Replacements in an antibody against Flavobacterium cytochrome b562

Target, cytochrome b562: MKFVKFAVAIVAFLAFQNLQAQSATAKWAPLNEYHELLSKTFHPAEGGNLTPIKNSHDALVQKSEALDVTTMPADLKTSKAVENIAVLQKLTKKLSELITNRAPDVEIMRTFQNVHDVFHRIEESCNHPNR

Starting Fv, with VH and VL each numbered sequentially: VH: QVQLVQSGAEVKKPGASVKVSCKASGYTSTSYIIEWVRQAPRQGLEWMGEIDSLGDLQRLNQKFKDRVTMTRDTSTSTVYMELSSLRSEDTAVYYCARSYGVPPFDYWGQGTLVTVSS VL: DIVMTQTPLSLSVTPGQPASISCRSSQSLVDSFGDTSLYWYLHKPGQPPQLLIYEVSNRGSGVPDRFSGSGSGTDFTLKISRVEAEDVGVYYCMQLHQAPYTFGGGTKVEIK

Modelled complex:
């Protein structure tokens, strides 16, 4: 075995270990794509502006459906993360239905807050798998 | 530490109004819903309405629709509930509570006793 | 309005013994996504109400595991596996399925 090939494998292994110090969104593209749209729509909602989520709820549902756990990196795939992904997918559809049905904005906001909280639980579960 | 601190007890005459304040502190999020609940003597809890922390999004129990006004001062993180045309049956402890997604009503203020007497 | 009926109205319990509280709603609390908006709160003397159980069976943050919730549709139960002196107070169920949000009449738990 050539020392150069062995050294490259060690560096690649160490680089992979250092990638685990990054957020789960950096390691799994569908989660990052969901997070980006979530952040763009939720931040205005925190200020009382629901227009961004009212315009983008269908796209958020599509991104939630792309969270296919069979494609999830193994080092992120805890039982709690998998459970919370299923919850997030259901809540995103519920949020979209409330918007489509013109539910009162307080009810939309309550559900959107729950979506946001569940997403952060997924991130926490991926970063602290023994919890 | 998350806290909801309410204004002090009040004694009112029938026909007057009362305005109860609820100040939030210790939150990492500035976006939540404030719920108003009252408890008359020897009675259970009664929901009065809700308002979001940063806007005018609100909903009232129709029982109170013409007598309750909720307002917010975002610069002080304070929500107000005003009950007008007071009657003796409005004597109660008035609570504010926070909802942020699930669970609802997860933090409560200390309560404000409002006494309506002739 | 959804009527929430609690039984019993009061319980007197020997410390360390179990307690069970029933809550019935006048209509199903299950939404089109299968979620059930049923909550339990404890109102201890001299304190504000505190959350115990959310969405039927989930314990709130910091709630001891001696508290458990169960039920479905219109029939719900709160159980305390071993009642302690700190558990004294009035227990309320509450629905968030439909405004106006409504509470049960309360169940007072006392120590013998």
């Amino acid at each position: 075995m050539k020392f150069v090939k062995f050294a490259v494998a060690i560096v690649a292994f160490l680089a992979f270990q250092n990638l685990q110090a990054q957020s789960a969104t950096a390691k799994w593209a569908p989660l990052n794509e969901y997070h980006e749209l979530l952040s763009k729509t939720f931040h205005p909602a925190e200020g009382g502006n629901l227009t961004p989520i009212k315009n983008s709820h269908d796209a958020l549902v599509q991104k939630s459906e792309a969270l296919d756990v069979t494609t999830m990196p193994a080092d992120l795939k805890t039982s709690k993360a998998v459970e919370n992904i299923a919850v997030l997918q259901k809540l995103t559809k519920k949020l979209s239905e409330l918007i489509t049905n013109r539910a009162p904005d307080v009810e939309i906001m309550r559900t959107f807050q729950n979506v946001h909280d569940v997403f952060h639980r997924i991130e926490e579960s991926c970063n602290h798998p023994n919890r | 530490q998350v806290q909801l601190v309410q204004s002090g007890a009040e004694v009112k005459k029938p026909g007057a109004s009362v305005k109860v304040s609820c100040k939030a502190s210790g939150y990492t999020s500035t976006s939540y819903i404030i719920e108003w609940v009252r408890q008359a003597p020897r009675q259970g809890l009664e929901w009065m309405g809700e308002i979001d922390s940063l806007g005018d999004l609100q909903r009232l129990n129709q029982k109170f629709k013409d007598r309750v006004t909720m307002t917010r001062d975002t610069s002080t993180s304070t929500v107000y509930m005003e009950l007008s045309s007071l009657r003796s049956e409005d004597t109660a402890v008035y609570y504010c509570a926070r909802s942020y997604g699930v669970p609802p009503f997860d933090y409560w203020g200390q309560g404000t006793l409002v006494t309506v007497s002739s | 309005d959804i009527v929430m009926t609690q039984t019993p109205l009061s319980l007197s319990v020997t410390p360390g013994q179990p307690a069970s509280i029933s809550c019935r709603s006048s209509q199903s609390l299950v939404d089109s996504f299968g979620d059930t908006s049923l909550y339990w709160y404890l109102h201890k003397p001299g304190q504000p109400p505190q959350l115990l159980i959310y969405e039927v069976s989930n314990r709130g943050s910091g709630v001891p595991d001696r508290f458990s919730g169960s039920g479905s549709g219109t029939d719900f139960t709160l159980k305390i596996s071993r009642v302690e002196a700190e558990d004294v107070g009035v227990y309320y169920c509450m629905q968030l399925h439909q405004a106006p949000y409504t509470f049960g009449g309360g169940t007072k738990v006392e120590i013998k």

All structures here are computer models, and all binding effects are predicted from them rather than measured.

1. Q: How is predicted binding affected by VH S99R and VL L96D? A: Very negatively. In the starting design, VH S99 hydrogen-bonds to target R110 and VL L96 rests against it. The mutant cannot be placed reliably. An arginine at VH 99 may crowd and repel target R110, though either replacement could be responsible.

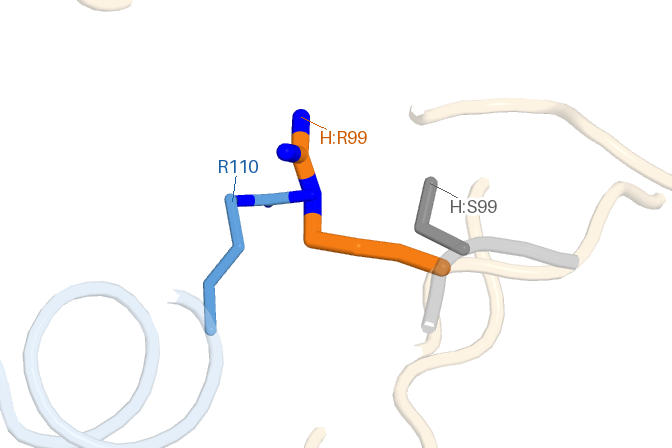
VH S99R overlaid on the earlier pose by target R110, with the old side chain gray, the new orange and the target blue. Here and below, any dashes link polar atoms that lie close in one sampled model; some don't hold up in repeat predictions, and the text doesn't count them.

2. Q: Are VH D52L, VH L54K and VL T36I likely to make the binder stickier? A: Yes, likely stickier, and this becomes the current lead. VH D52 only grazes target G48, whereas leucine lies against target M109 and R110, plausibly burying nonpolar surface. VH K54 makes less contact with target E46 than its predecessor, and VL 36 stays out of steady contact. The gain comes although VH 100–102 lose contacts with target Q113 and N114.

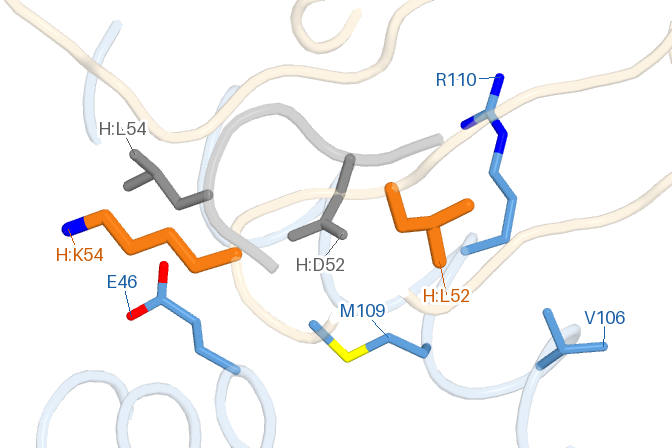
VH D52L and L54K, overlaid in the new pose, with target E46, M109 and R110.

3. Q: Would VH L52G and S53A leave predicted binding any different from the current lead's? A: No, essentially no different. Glycine gives up the packing on target M109 and R110, and alanine trades a hydrogen bond to target Q113 for contact with G47. New contacts, including those of VH Y100 with target Q113 and H116, may compensate. Neither replacement is kept.

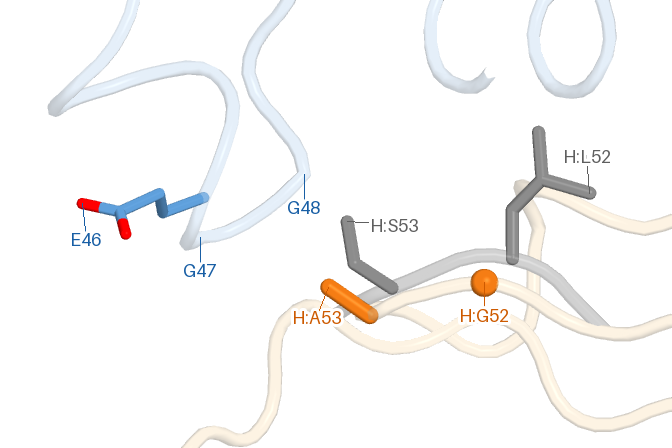
VH L52G and S53A, overlaid in the new pose, with target E46, G47 and G48.

4. Q: How do VH I33H, R59S and S99D affect modelled binding? A: Very negatively. In the current lead, VH I33 sits against target R110 and Q113, VH R59 meets target V106, and VH S99 brushes target R110 and D117. No dependable pose emerges, so lost packing or repulsion from target D117 is only conjecture.

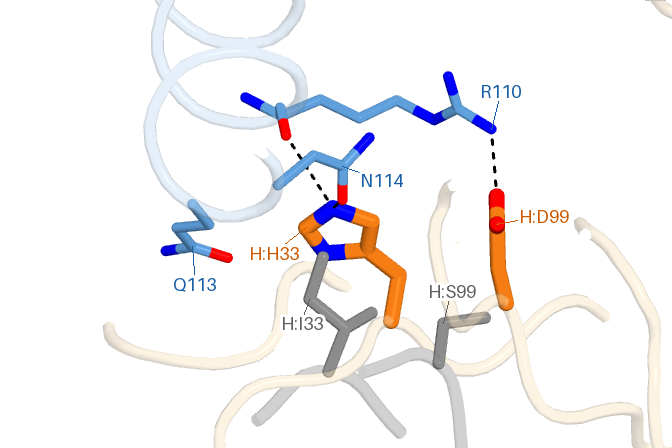
VH I33H and S99D with target R110, Q113 and N114.

5. Q: Are VH D56R and VL N58K expected to make the binder stickier? A: Yes, likely stickier, and both are carried forward. VH D56 has no stable contact, but arginine reaches target E46 and G47. Swapping negative for positive charge beside a glutamate probably helps. VH S53 also gains a hydrogen bond to target E46, and VH Y100 meets target E124. VL 58 makes no lasting contact either way.

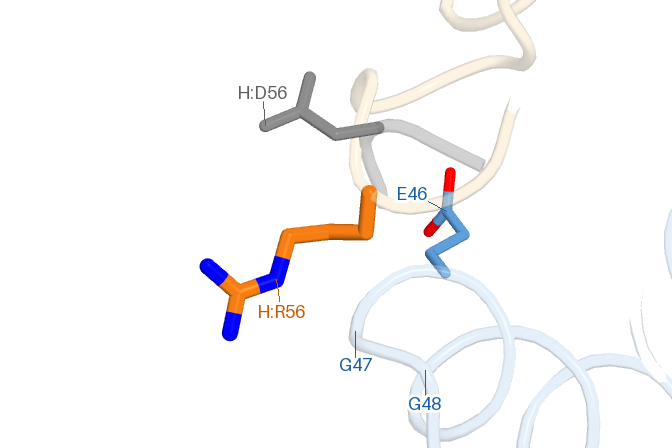
VH D56R with target E46, G47 and G48.

6. Q: Would the binder be expected to bind differently with VH E50Y, R98D and Y100T? A: Yes, far more weakly. The replacements remove the VH E50 salt bridge to target R110 and the VH Y100 ring lying along target D117, R121 and E124. Removing the positive VH R98 near target R121 looks favorable but cannot rescue the combination. Without a trustworthy pose, the cause stays unresolved.

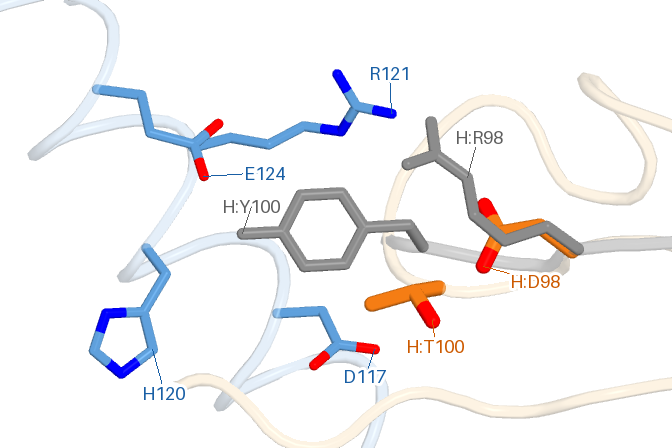
VH R98D and Y100T, overlaid on the earlier pose, with target D117, R121 and E124.

7. Q: How is computed binding affected by VH R59Q, VL D31Q and VL F33W? A: Very negatively. Neutral VL Q31 loses the salt bridge to target K94, and VL W33 keeps target K94 and E97 but loses K93. VH Q59 retains only target V106. This lysine-rich patch may need an acidic partner, although no replacement is isolated.

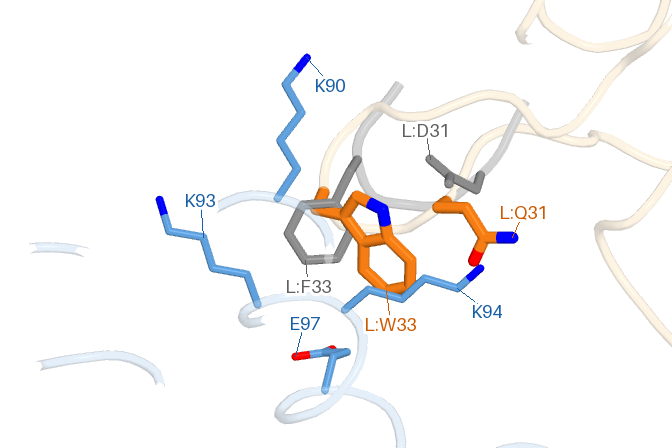
VL D31Q and F33W with target K90, K93, K94 and E97.

8. Q: Are VH L52F, Y100N and G101M predicted to make the binder stickier? A: No, likely less sticky. VH F52 adds contact with target V106, and VH M101 settles against target N114, D117 and V118. However, VH N100 loses the tyrosine's packing and its hydrogen bonds to target R121 and E124, which may outweigh those gains.

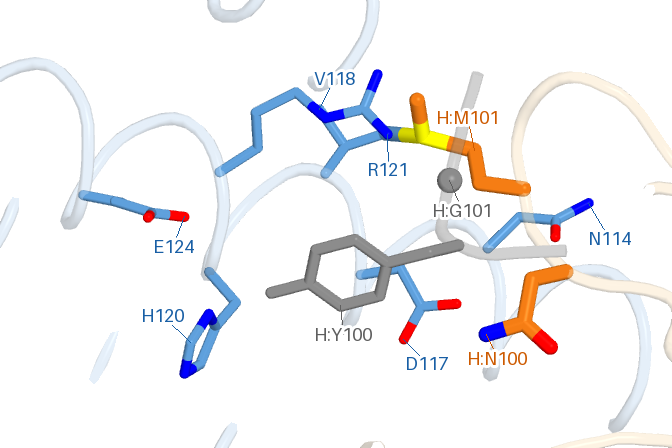
VH Y100N and G101M with target N114, D117, V118, R121 and E124.

9. Q: Would VH S53T, Y100Q and G101T change predicted binding? A: Yes, it becomes far weaker. The binder shifts, VH T53 loses the serine's hydrogen bonds to target E46 and Q113, and VH Q100 merely skims target Q113 and D117. A new hydrogen bond from VH T101 to target N114 apparently cannot offset these losses.

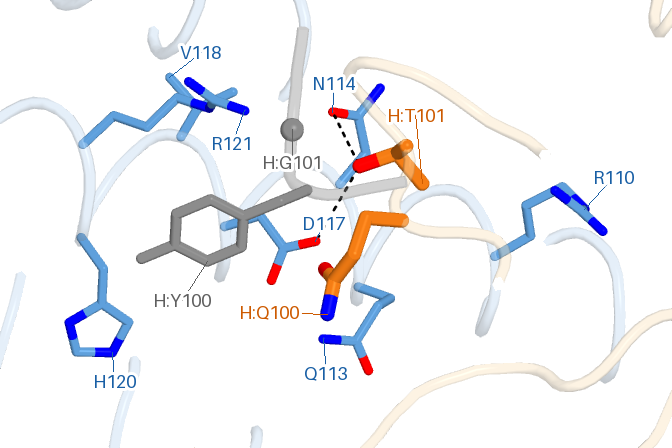
VH Y100Q and G101T with target Q113, N114, D117 and R121.

10. Q: How is predicted binding affected by VH R56K, VL D31L and VL Y101F? A: Very negatively. VH K56 keeps target G47 but loses E46, while VL F101 makes fuller contact with target R110. VL L31 cannot form the salt bridge to target K94. Mutant 7 shares that loss, strengthening the inference that the aspartate matters.

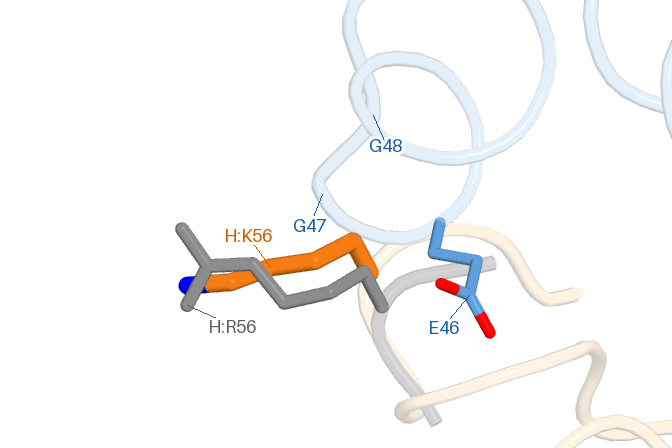
VH R56K with target E46, G47 and G48.

11. Q: Are VH G101N, VL D35I and VL Y54E expected to make the binder stickier? A: No, likely much less sticky. VL I35 touches target K90 and L91 but forfeits the aspartate's salt bridges to K90 and K94, and the pose moves. VH 101 and framework position VL 54 have little contact before or after, so lost charge pairing seems the likeliest cause.

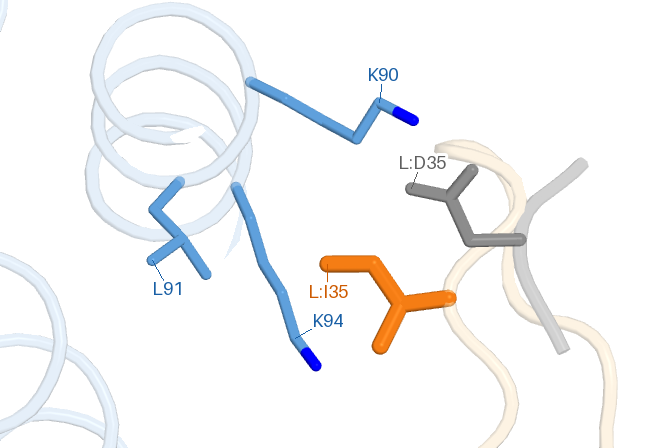
VL D35I with target K90, L91 and K94.

12. Q: Would VH I33Q and E50Y leave the modelled binder binding any differently? A: Yes, far more weakly. VH Q33 stays against target R110 and now hydrogen-bonds to Q113. VH Y50 lies against target V106 and R110, but the salt bridge goes. VH S31 and S53 also lose hydrogen bonds to target Q113. Either a polar residue at VH 33 or the new ring might unsettle these loops.

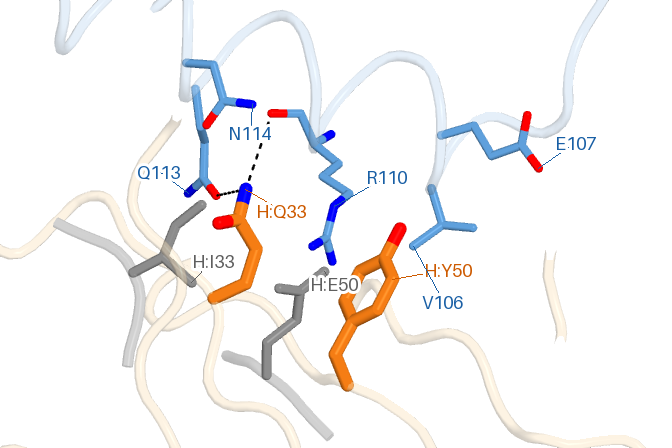
VH I33Q and E50Y with target V106, R110 and Q113.

13. Q: How do VH S31H and E50W affect predicted binding? A: Positively, and this becomes the current lead. VH H31 exchanges hydrogen bonds to target Q113 and D117 for packing against F42 and H116 and a hydrogen bond to E46. VH W50 covers target V106 and R110. Broader ring contacts plausibly repay the lost polar ones. The VH E50 salt bridge is dispensable here, so its loss alone may not explain mutants 6 and 12.

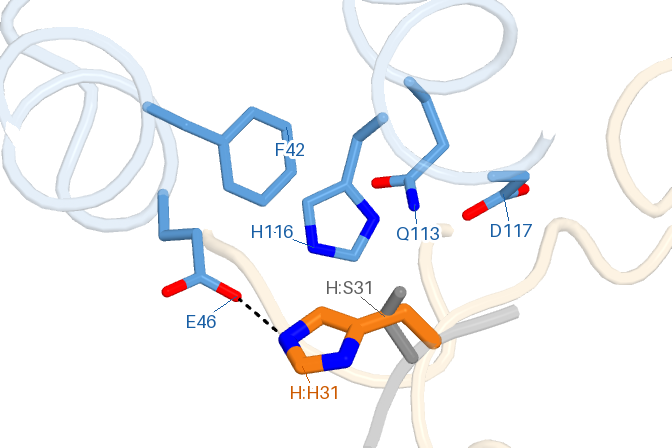
VH S31H with target F42, E46, Q113, H116 and D117.

14. Q: Are VH E35W and V102M predicted to make the binder stickier? A: No, likely far less sticky. VH E35 forms a salt bridge with target R110, while VH V102 lightly touches target V87, V118 and R121. The mutant finds no convincing pose. Putting a bulky ring in place of the remaining acid at target R110 is a plausible but unproven cause.

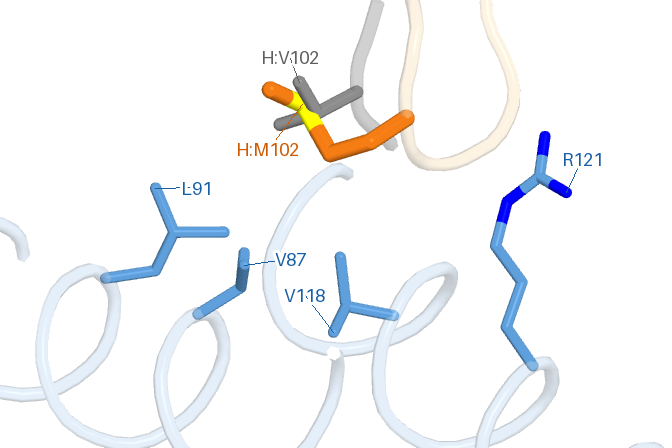
VH V102M, overlaid on the earlier pose, with target V87, V118 and R121.

15. Q: Would VH W50E and Y100Q change computed binding from the current lead's? A: Yes, it becomes much weaker. VH E50 regains its salt bridge to target R110 but surrenders the tryptophan's packing. VH Q100 only grazes target Q113 and D117, losing the tyrosine's packing and backbone hydrogen bond at R121. Losing either ring could contribute.

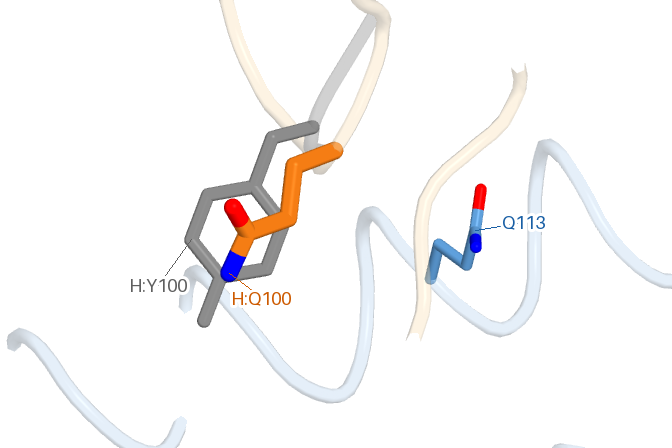
VH Y100Q, overlaid in the new pose, with target Q113.

16. Q: How is modelled binding affected by VH W50E and Y100N? A: Very negatively. VH E50 again pairs with target R110, but VH N100 hardly reaches target D117 and R121. Neither amide appears able to stand in for the broad face of tyrosine.

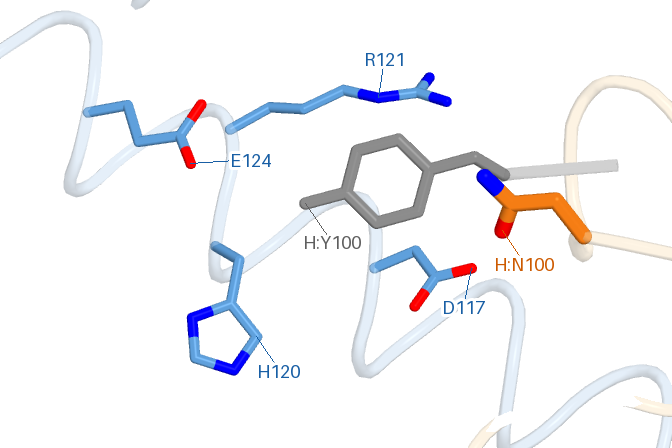
VH Y100N with target D117, H120, R121 and E124.

17. Q: Are VH H31S, W50E and L52F expected to make the binder stickier? A: No, likely unchanged, so the current lead stays. VH S31 hydrogen-bonds to target Q113, H116 and D117, and VH E50 pairs with target R110. VH F52 covers target V106, M109 and R110, perhaps replacing the tryptophan's packing. VH W50E is tolerated here with Y100 intact, which points toward the lost tyrosine in mutants 15 and 16.

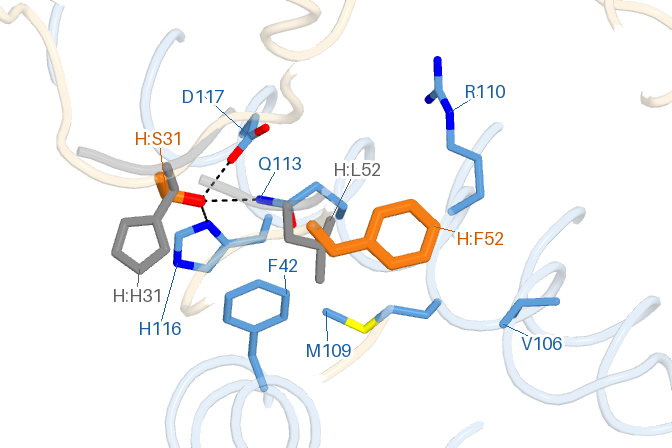
VH H31S and L52F with target V106, M109, R110, Q113, H116 and D117.

The best design is mutant 13, predicted to bind far better than the start, with a confidently modelled interface. It carries VH S31H, E50W, D52L, L54K and D56R, plus VL T36I and N58K.

Its sequence: VH: QVQLVQSGAEVKKPGASVKVSCKASGYTSTHYIIEWVRQAPRQGLEWMGWILSKGRLQRLNQKFKDRVTMTRDTSTSTVYMELSSLRSEDTAVYYCARSYGVPPFDYWGQGTLVTVSS VL: DIVMTQTPLSLSVTPGQPASISCRSSQSLVDSFGDISLYWYLHKPGQPPQLLIYEVSKRGSGVPDRFSGSGSGTDFTLKISRVEAEDVGVYYCMQLHQAPYTFGGGTKVEIK

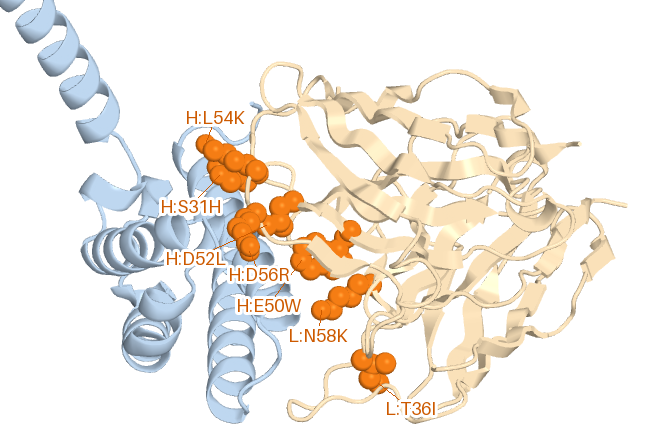
The final complex, with the target pale blue, the binder pale orange and the replaced side chains as orange spheres.

The predictions favor surrounding target V106, M109 and R110 with nonpolar or aromatic side chains at VH 33, 50 and 52, while VH E35 supplies a countercharge. Glutamate at VH 50 does about as well when accompanied by VH F52 and S31. Near target E46, they favor histidine at VH 31 and arginine at VH 56. They also favor tyrosine at VH 100 against target D117 and R121, and aspartates at VL 31 and 35, flanking VL F33, against the target's K90 and K94 patch.

The changes to avoid are neutralizing those aspartates, shrinking VH Y100 to a small polar residue, making VH 33 polar, charging VH 99 and putting bulk at VH 35. Every mutant combines replacements, so these preferences for single positions remain inferences.